# Substitutions in a minibinder against a Paenibacillus immunity protein

The target is the Immunity protein 63 domain-containing protein from Paenibacillus.

Target sequence: MKTQAQYIEQLHSLLQRTSLLKEEYIDYITNPFMSSFREDFAPFVELTATGYRLQMYERGQNVFTKMIYDEDAMLYWILAYTIELVTHIRLLRKYKVDNKTSFLTYDEQLVAEWQHDQTQIFDAIGGIYAQWWHEKGKRADIESI

Starting binder: QKKLNEKIREVEKALKDFPETGDEAAVRKAYDELYDEFDAFRAAARASGSEEDFTAASFFRNRVIHAYRSVKEILASQ

Here is the predicted structure of the unmutated complex.
């Protein structure tokens, strides 16, 4: 089992293949591994003797806890979370939404653009992560949450 | 989805009004209603198994995240 720092570096190495900037994603791949820090709506990963305990809190309440034994599955979960959030932030910037005086609402064309951006990023990463994205998409992430 | 967009706009209005009203309860209420509507939508998406509904739920989750951050920021300024 690798250290937290080694997993963070591994995620960084994968994301360097993409058009994402380090400043956009670094907190989202780092914070899940910080044992003294929890953010609502963000994954928290605990390294255990047998695997990875993935937890999620929403409004201070645990909404799931899942044991993950496969390293690639754990990394995929963090990648999917990170890519989803960063590409969403890019949409906000593109359409000049500040989340204070204006909010982005659901629009099928906008969602298609967002999904396309996520796909391009996963395709740049390649390997099992791109394969899993094309086979499983958001359905697996929703069921884990 | 139409109802979720309506709840998002209600949070937007509560946040816009807060500098004048100082009404923390209105901001918290608008956000709690948005979260409850999202949670119900997410549950329906899981039950249906529809890929379109999963995608929509994921999109709305991101909206809920950003609304949450804005609410925390404005209330922390007290």

Nothing here is measured at the bench: all structures and effects on binding are computed predictions.

## E12G and R46P

The E12G, R46P mutant ranks far lower than the start, which remains the working design. The model cannot place it reliably. Binder E12 had rested against target S102 and F103, while R46 had no lasting contact. Glycine and proline both destabilize helices, so either could be responsible.

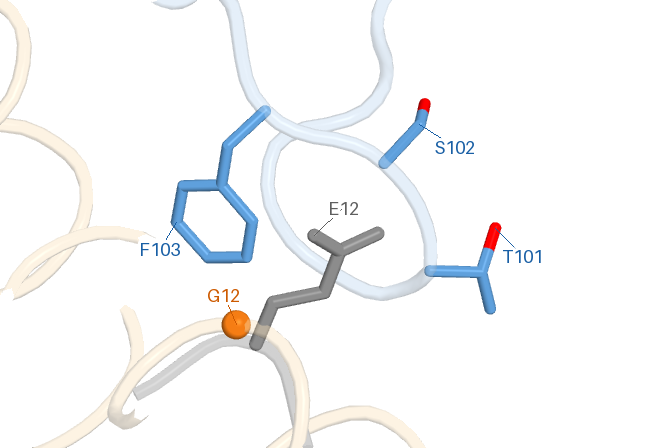
E12G overlaid on the earlier pose near target T101, S102 and F103, with the old side chain gray, the new orange and target residues blue. In every panel, a dashed line is a polar contact in that particular model; only those that persist from model to model count as bonds in the text.

## N62D

N62D is predicted to diminish binding. The binder's asparagine hydrogen-bonds to target E84, whereas aspartate, lacking a donor, touches only target H88 and W114. Binder T55, F59 and R63 also lose contacts, suggesting a disturbance along helix 3.

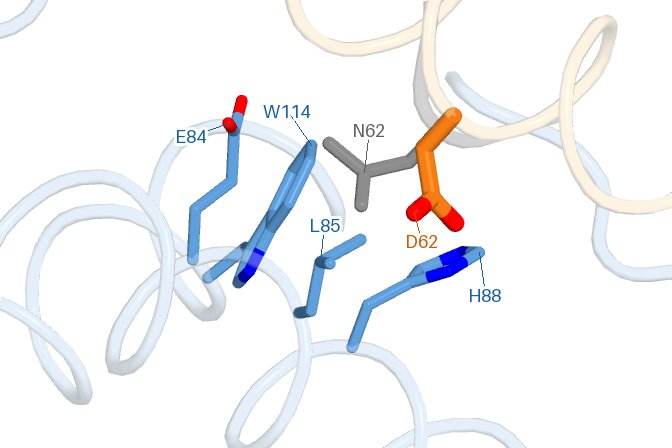
N62D among target E84, L85, H88 and W114.

## Y35R and E73Y

Together, Y35R and E73Y rank much lower, with no dependable pose. Binder Y35 had lain against target F41, E58 and R59, hydrogen-bonding to E58, while E73 only grazed target K100. An arginine beside target R59 may be repelled, though neither substitution is tested alone.

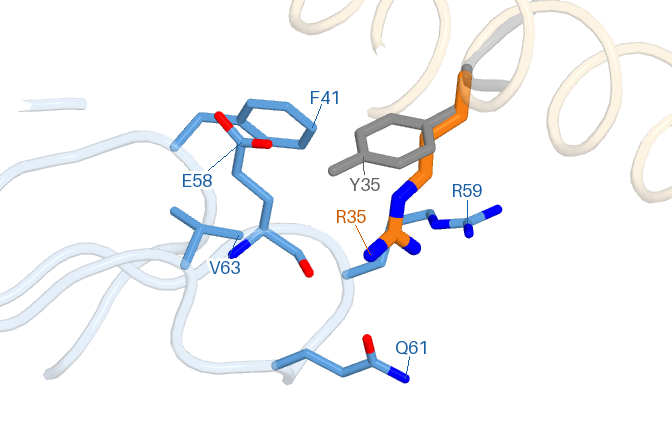
Y35R overlaid on the earlier pose near target F41, E58 and R59.

## R42H and Y68K

Combining R42H with Y68K lowers the ranking. Binder position 42 gives up its salt bridge to target E58. The new lysine pairs with E58 instead, but the tyrosine's packing against target D40 and F41 is gone, and the binder shifts.

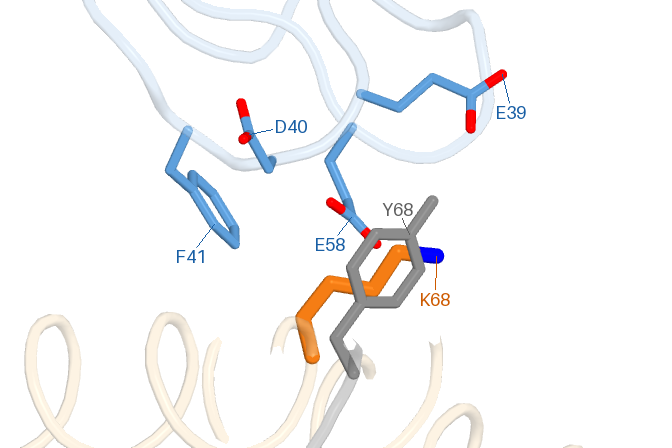
Y68K beside target D40, F41 and E58.

## D36Q and R42H

Predicted binding diminishes with D36Q and R42H. The binder loses its salt bridges to target R59 and E58, respectively, and again moves. R42H, shared with the previous mutant, is the likelier cause: histidine is shorter than arginine and mostly uncharged.

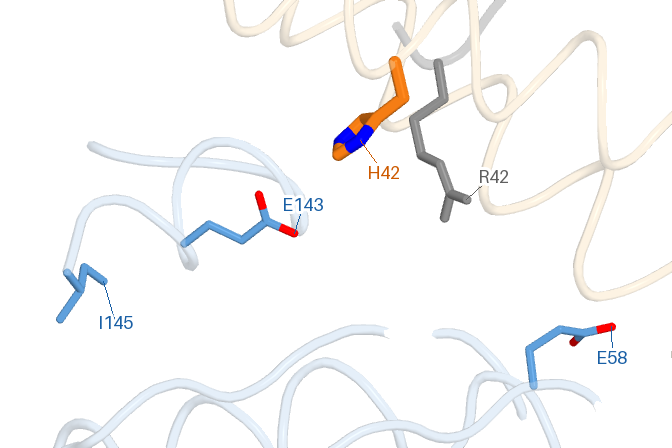
R42H near target E58, E143 and I145.

## R46N and R61F

The mutant carrying R46N and R61F ranks far lower and finds no convincing placement. Binder R46 had no regular partner, but R61 had bonded to the backbone of target F41 and paired with target E58. Phenylalanine can do neither, which may explain the drop.

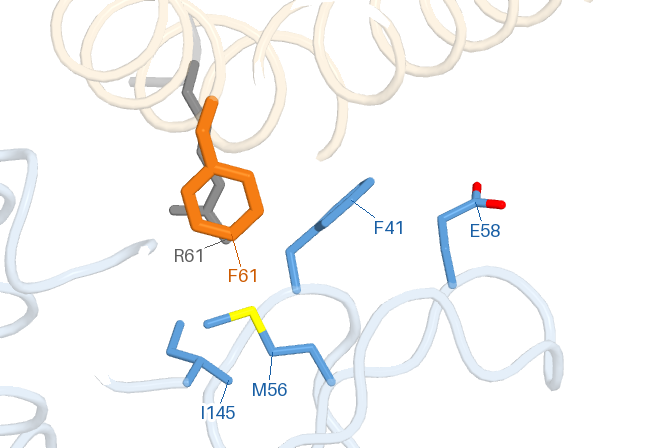
R61F overlaid on the earlier pose near target F41, M56 and E58.

## D36Q and F60Y

D36Q with F60Y ranks about level with the working design. Either ring at binder position 60 meets target Y106. The salt bridge from binder D36 to target R59 disappears at no evident cost, strengthening the earlier suspicion of R42H.

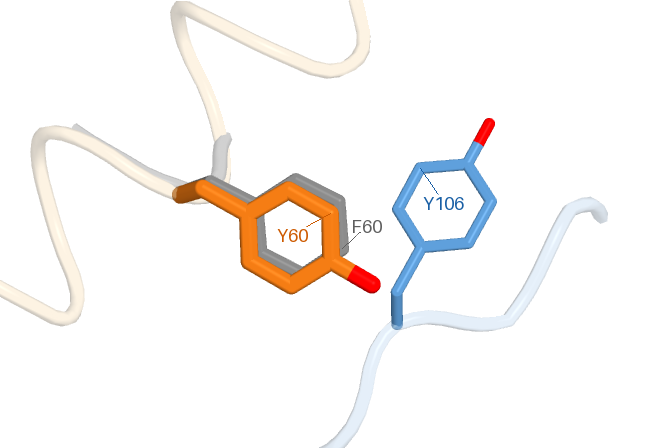
F60Y beside target Y106.

## R69Q

R69Q leaves predicted binding essentially unchanged. The binder's arginine only brushes target Y28 and L85, and glutamine only brushes target E39, so little seems at stake.

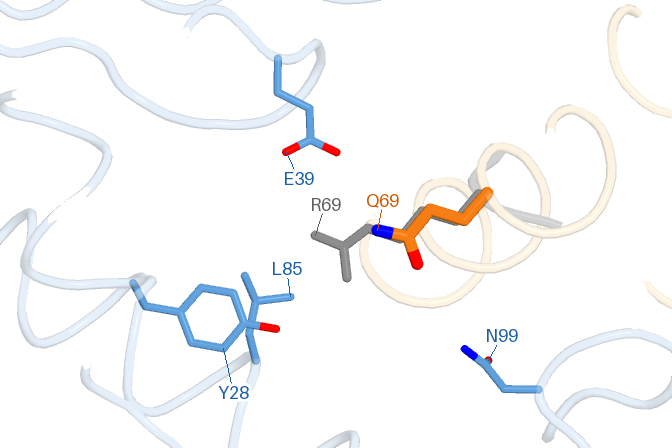
R69Q near target Y28, E39 and L85.

## F54L and I65R

F54L and I65R are predicted to boost binding, and both enter the working design. Binder L54 keeps the contact with target R139 and adds K138 and I142. Binder R65 stays against target F41 while reaching L85 and forming a salt bridge with E39. Better leucine fit or longer arginine reach could each contribute.

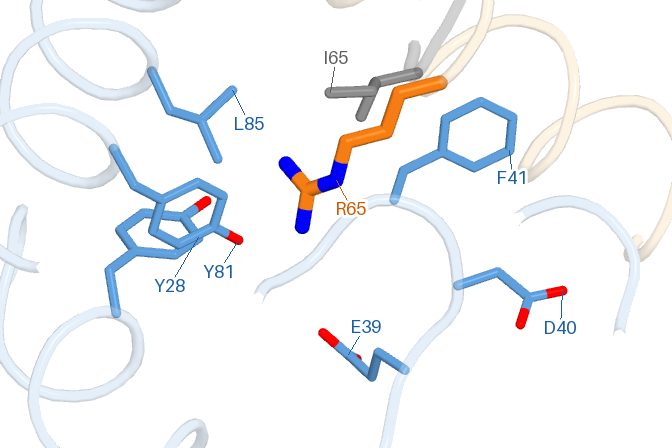
I65R among target E39, F41, Y81 and L85.

## S58Y and S70Q

Adding S58Y and S70Q sharply diminishes predicted binding. Binder Y58 touches more of the target, including D141 and I142, but loses serine's hydrogen bond to target E84. Binder Q70 loses a bond to the backbone of target K100. The pose shifts and binder Q1 and N5 leave target Y106, perhaps because the larger side chains do not fit the old arrangement.

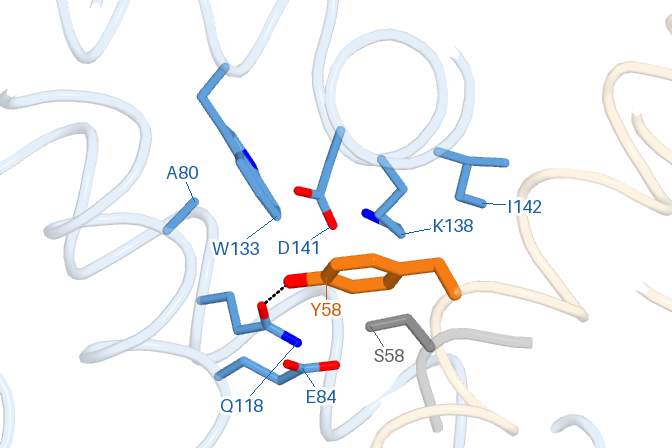
S58Y among target E84, Q118, K138, D141 and I142.

## E12N and Y68A

With E12N and Y68A, the binder ranks far lower. It settles differently, with its N12 meeting target K100 rather than T101 through F103. Binder A68 still touches target F41 but loses D40 and R59. Shortening both side chains plausibly loosens the hold on two separate patches.

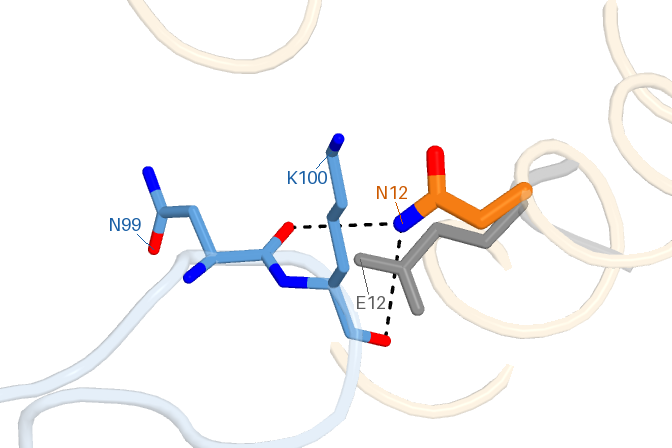
E12N near target N99 and K100, with the old binder overlaid on the new pose.

## Q1Y and L15T

Q1Y paired with L15T ranks lower. Binder position 1 meets target Y106 either way, but T15 loses leucine's packing against target T101 and F103. The smaller, more polar threonine probably covers this loop less well.

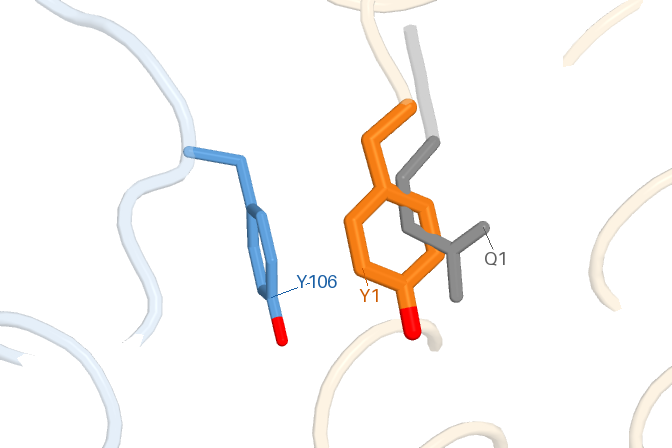
Q1Y beside target Y106.

## N5V and A67W

Introducing N5V and A67W makes little difference to the ranking. Binder V5 lets go of target T105 and Y106, while W67 keeps target F103 and adds S102 and a bond to the K100 backbone. Gain and loss may cancel.

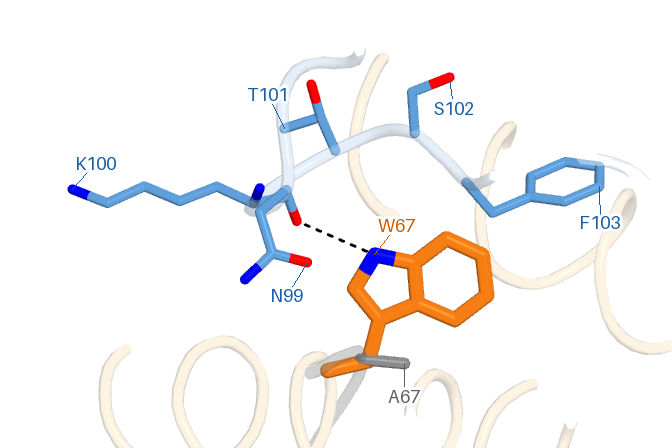
A67W beside target K100, S102 and F103.

## K16T and R65M

Predicted binding holds steady with K16T and R65M. Binder T16 scarcely reaches target T101, which lysine had leaned on. Binder M65 retains target F41 and L85 without the salt bridge to E39, suggesting that a long side chain matters more here than charge.

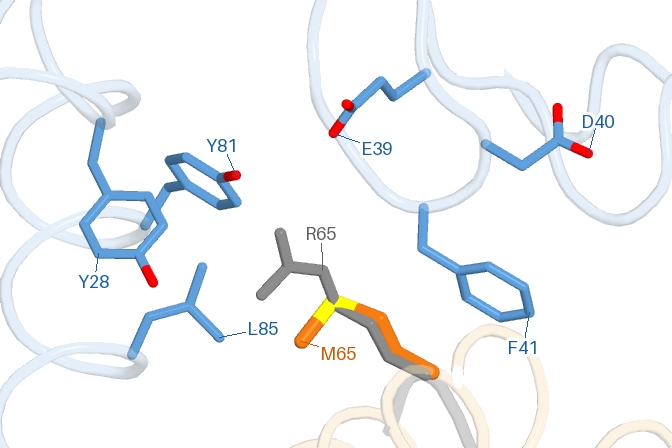
R65M among target E39, F41 and L85.

## R63L

R63L ranks higher and joins the working design. Leucine gives up arginine's hydrogen bonds to target H88, N99 and the L104 backbone, but still nestles against L104, and binder F59 regains target L110. The contacts do not fully explain the gain; removing a bulky charged group may let helix 3 sit more comfortably.

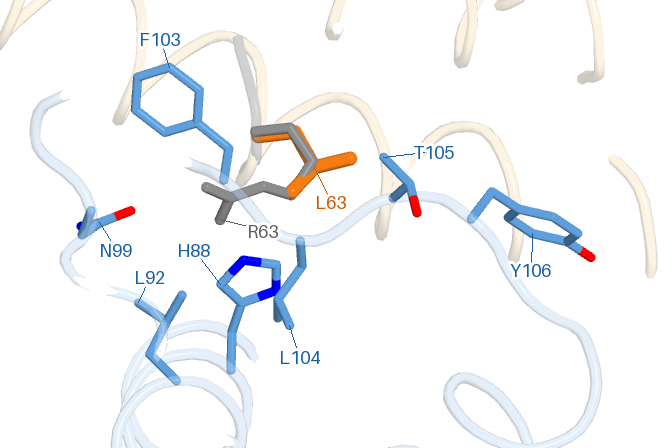
R63L near target H88, N99, F103 and L104.

## F59V and R61S

The pair F59V and R61S is predicted to diminish binding. Binder F59 fills a largely hydrophobic pocket of target H88, L104, Y106, L110, V111 and W114, where valine reaches only Y106 and W114. Binder S61 loses arginine's bonds to target E84 and the F41 backbone. Either loss could account for the result.

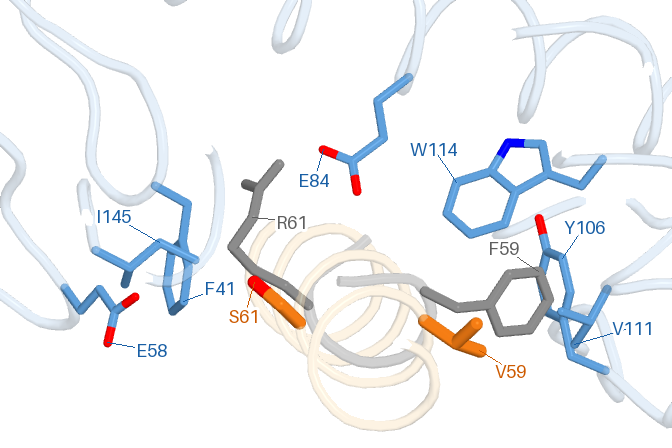
F59V and R61S with target F41, E84, Y106 and W114.

## N62D and L63S

N62D plus L63S ranks higher, and the working design takes both. Binder S63 hydrogen-bonds to the backbone of target L104, as arginine once did, with much less bulk. Binder D62 lies against target E84, L85 and H88, despite sharing E84's negative charge. Since N62D alone ranked lower in the starting binder, either serine outweighs its cost or the altered surroundings suit aspartate better.

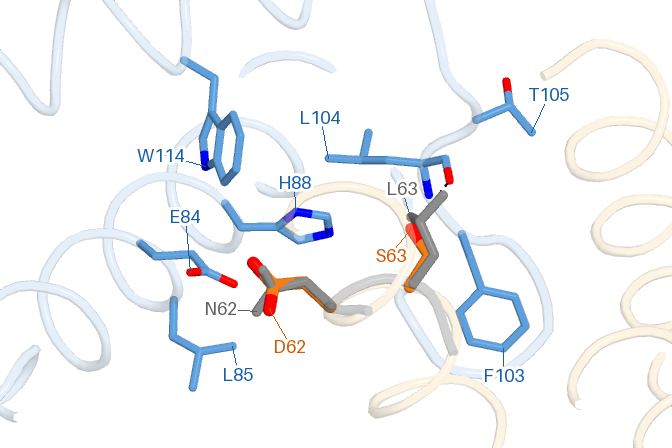
N62D and L63S with target E84, L85, H88 and L104.

## E12D and E51I

A lower ranking follows from E12D and E51I. Binder D12 keeps the bond to the backbone of target F103 but no longer packs against that residue. Binder I51 cannot reproduce glutamate's salt bridge with target R139 or its bond to the K138 backbone. Lost reach and lost charge may both matter.

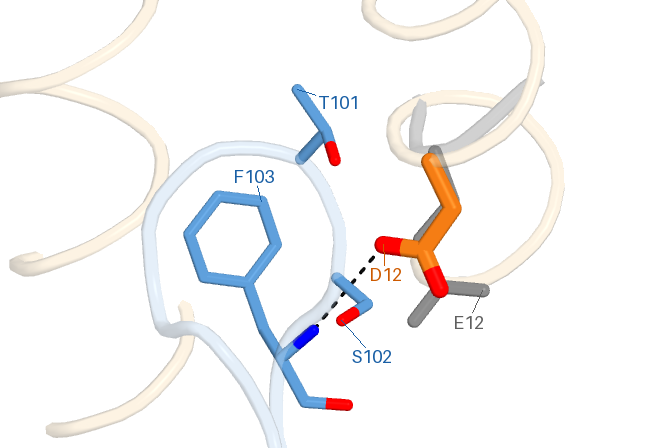
E12D beside target T101, S102 and F103.

## D62F and A67V

D62F with A67V ranks about the same, so neither is kept. Binder F62 removes the like-charge pairing with target E84 and adds contacts with Y81 and W114, while V67 meets target F103 as alanine does. Why this brings no gain is unclear from the contacts.

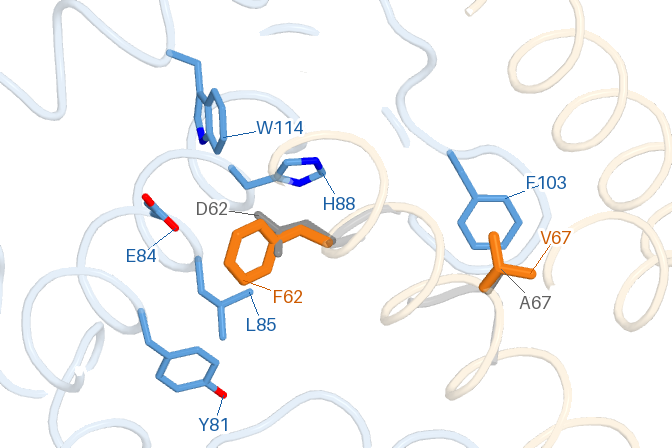
D62F and A67V with target Y81, E84, F103 and W114.

## The final design

The best design overall carries F54L, N62D, R63S (by way of leucine) and I65R. It ranks far higher than the start, and its interface is predicted with confidence.

Final binder: QKKLNEKIREVEKALKDFPETGDEAAVRKAYDELYDEFDAFRAAARASGSEEDLTAASFFRDSVRHAYRSVKEILASQ

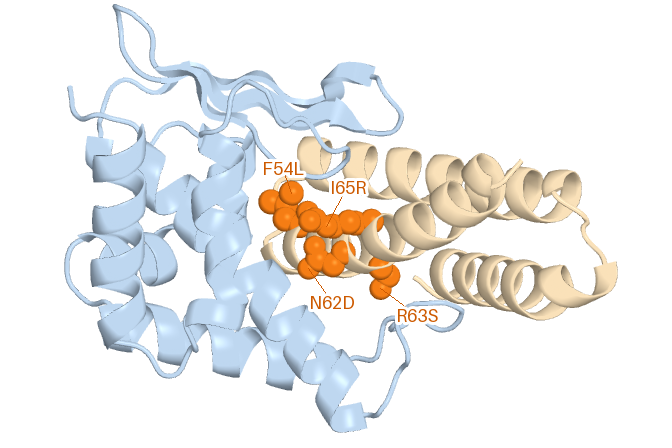
The final complex, with the target pale blue, the binder pale orange and side chains that differ from the start as orange spheres.

## What this target wants from a binder

The predictions favor an interface centered on binder helix 3. They point to a large aromatic residue at 59 for the pocket around target W114, and arginine at 61 for the target's F41 backbone and nearby acids. Binder position 63 does better with leucine than arginine, and better again with serine when aspartate occupies 62. Leucine at 54 is favored together with a long side chain at 65, arginine or apparently methionine, spanning target F41 and L85.

Around this core, the predictions favor keeping binder E12 and L15 against the target's T101 to F103 loop, and binder Y35 and Y68 against target F41 and R59. Binder R42 and E51 supply opposite charges for target E58 and R139. Most of these preferences are inferred from paired substitutions, so individual contributions remain uncertain.

Binder positions 36, 60, 67 and 69 appear tolerant of the changes tried. The predictions argue against glycine or proline within the helices, shortening the anchoring side chains, and enlarging binder S58 and S70 together, where extra contacts come with a displaced pose.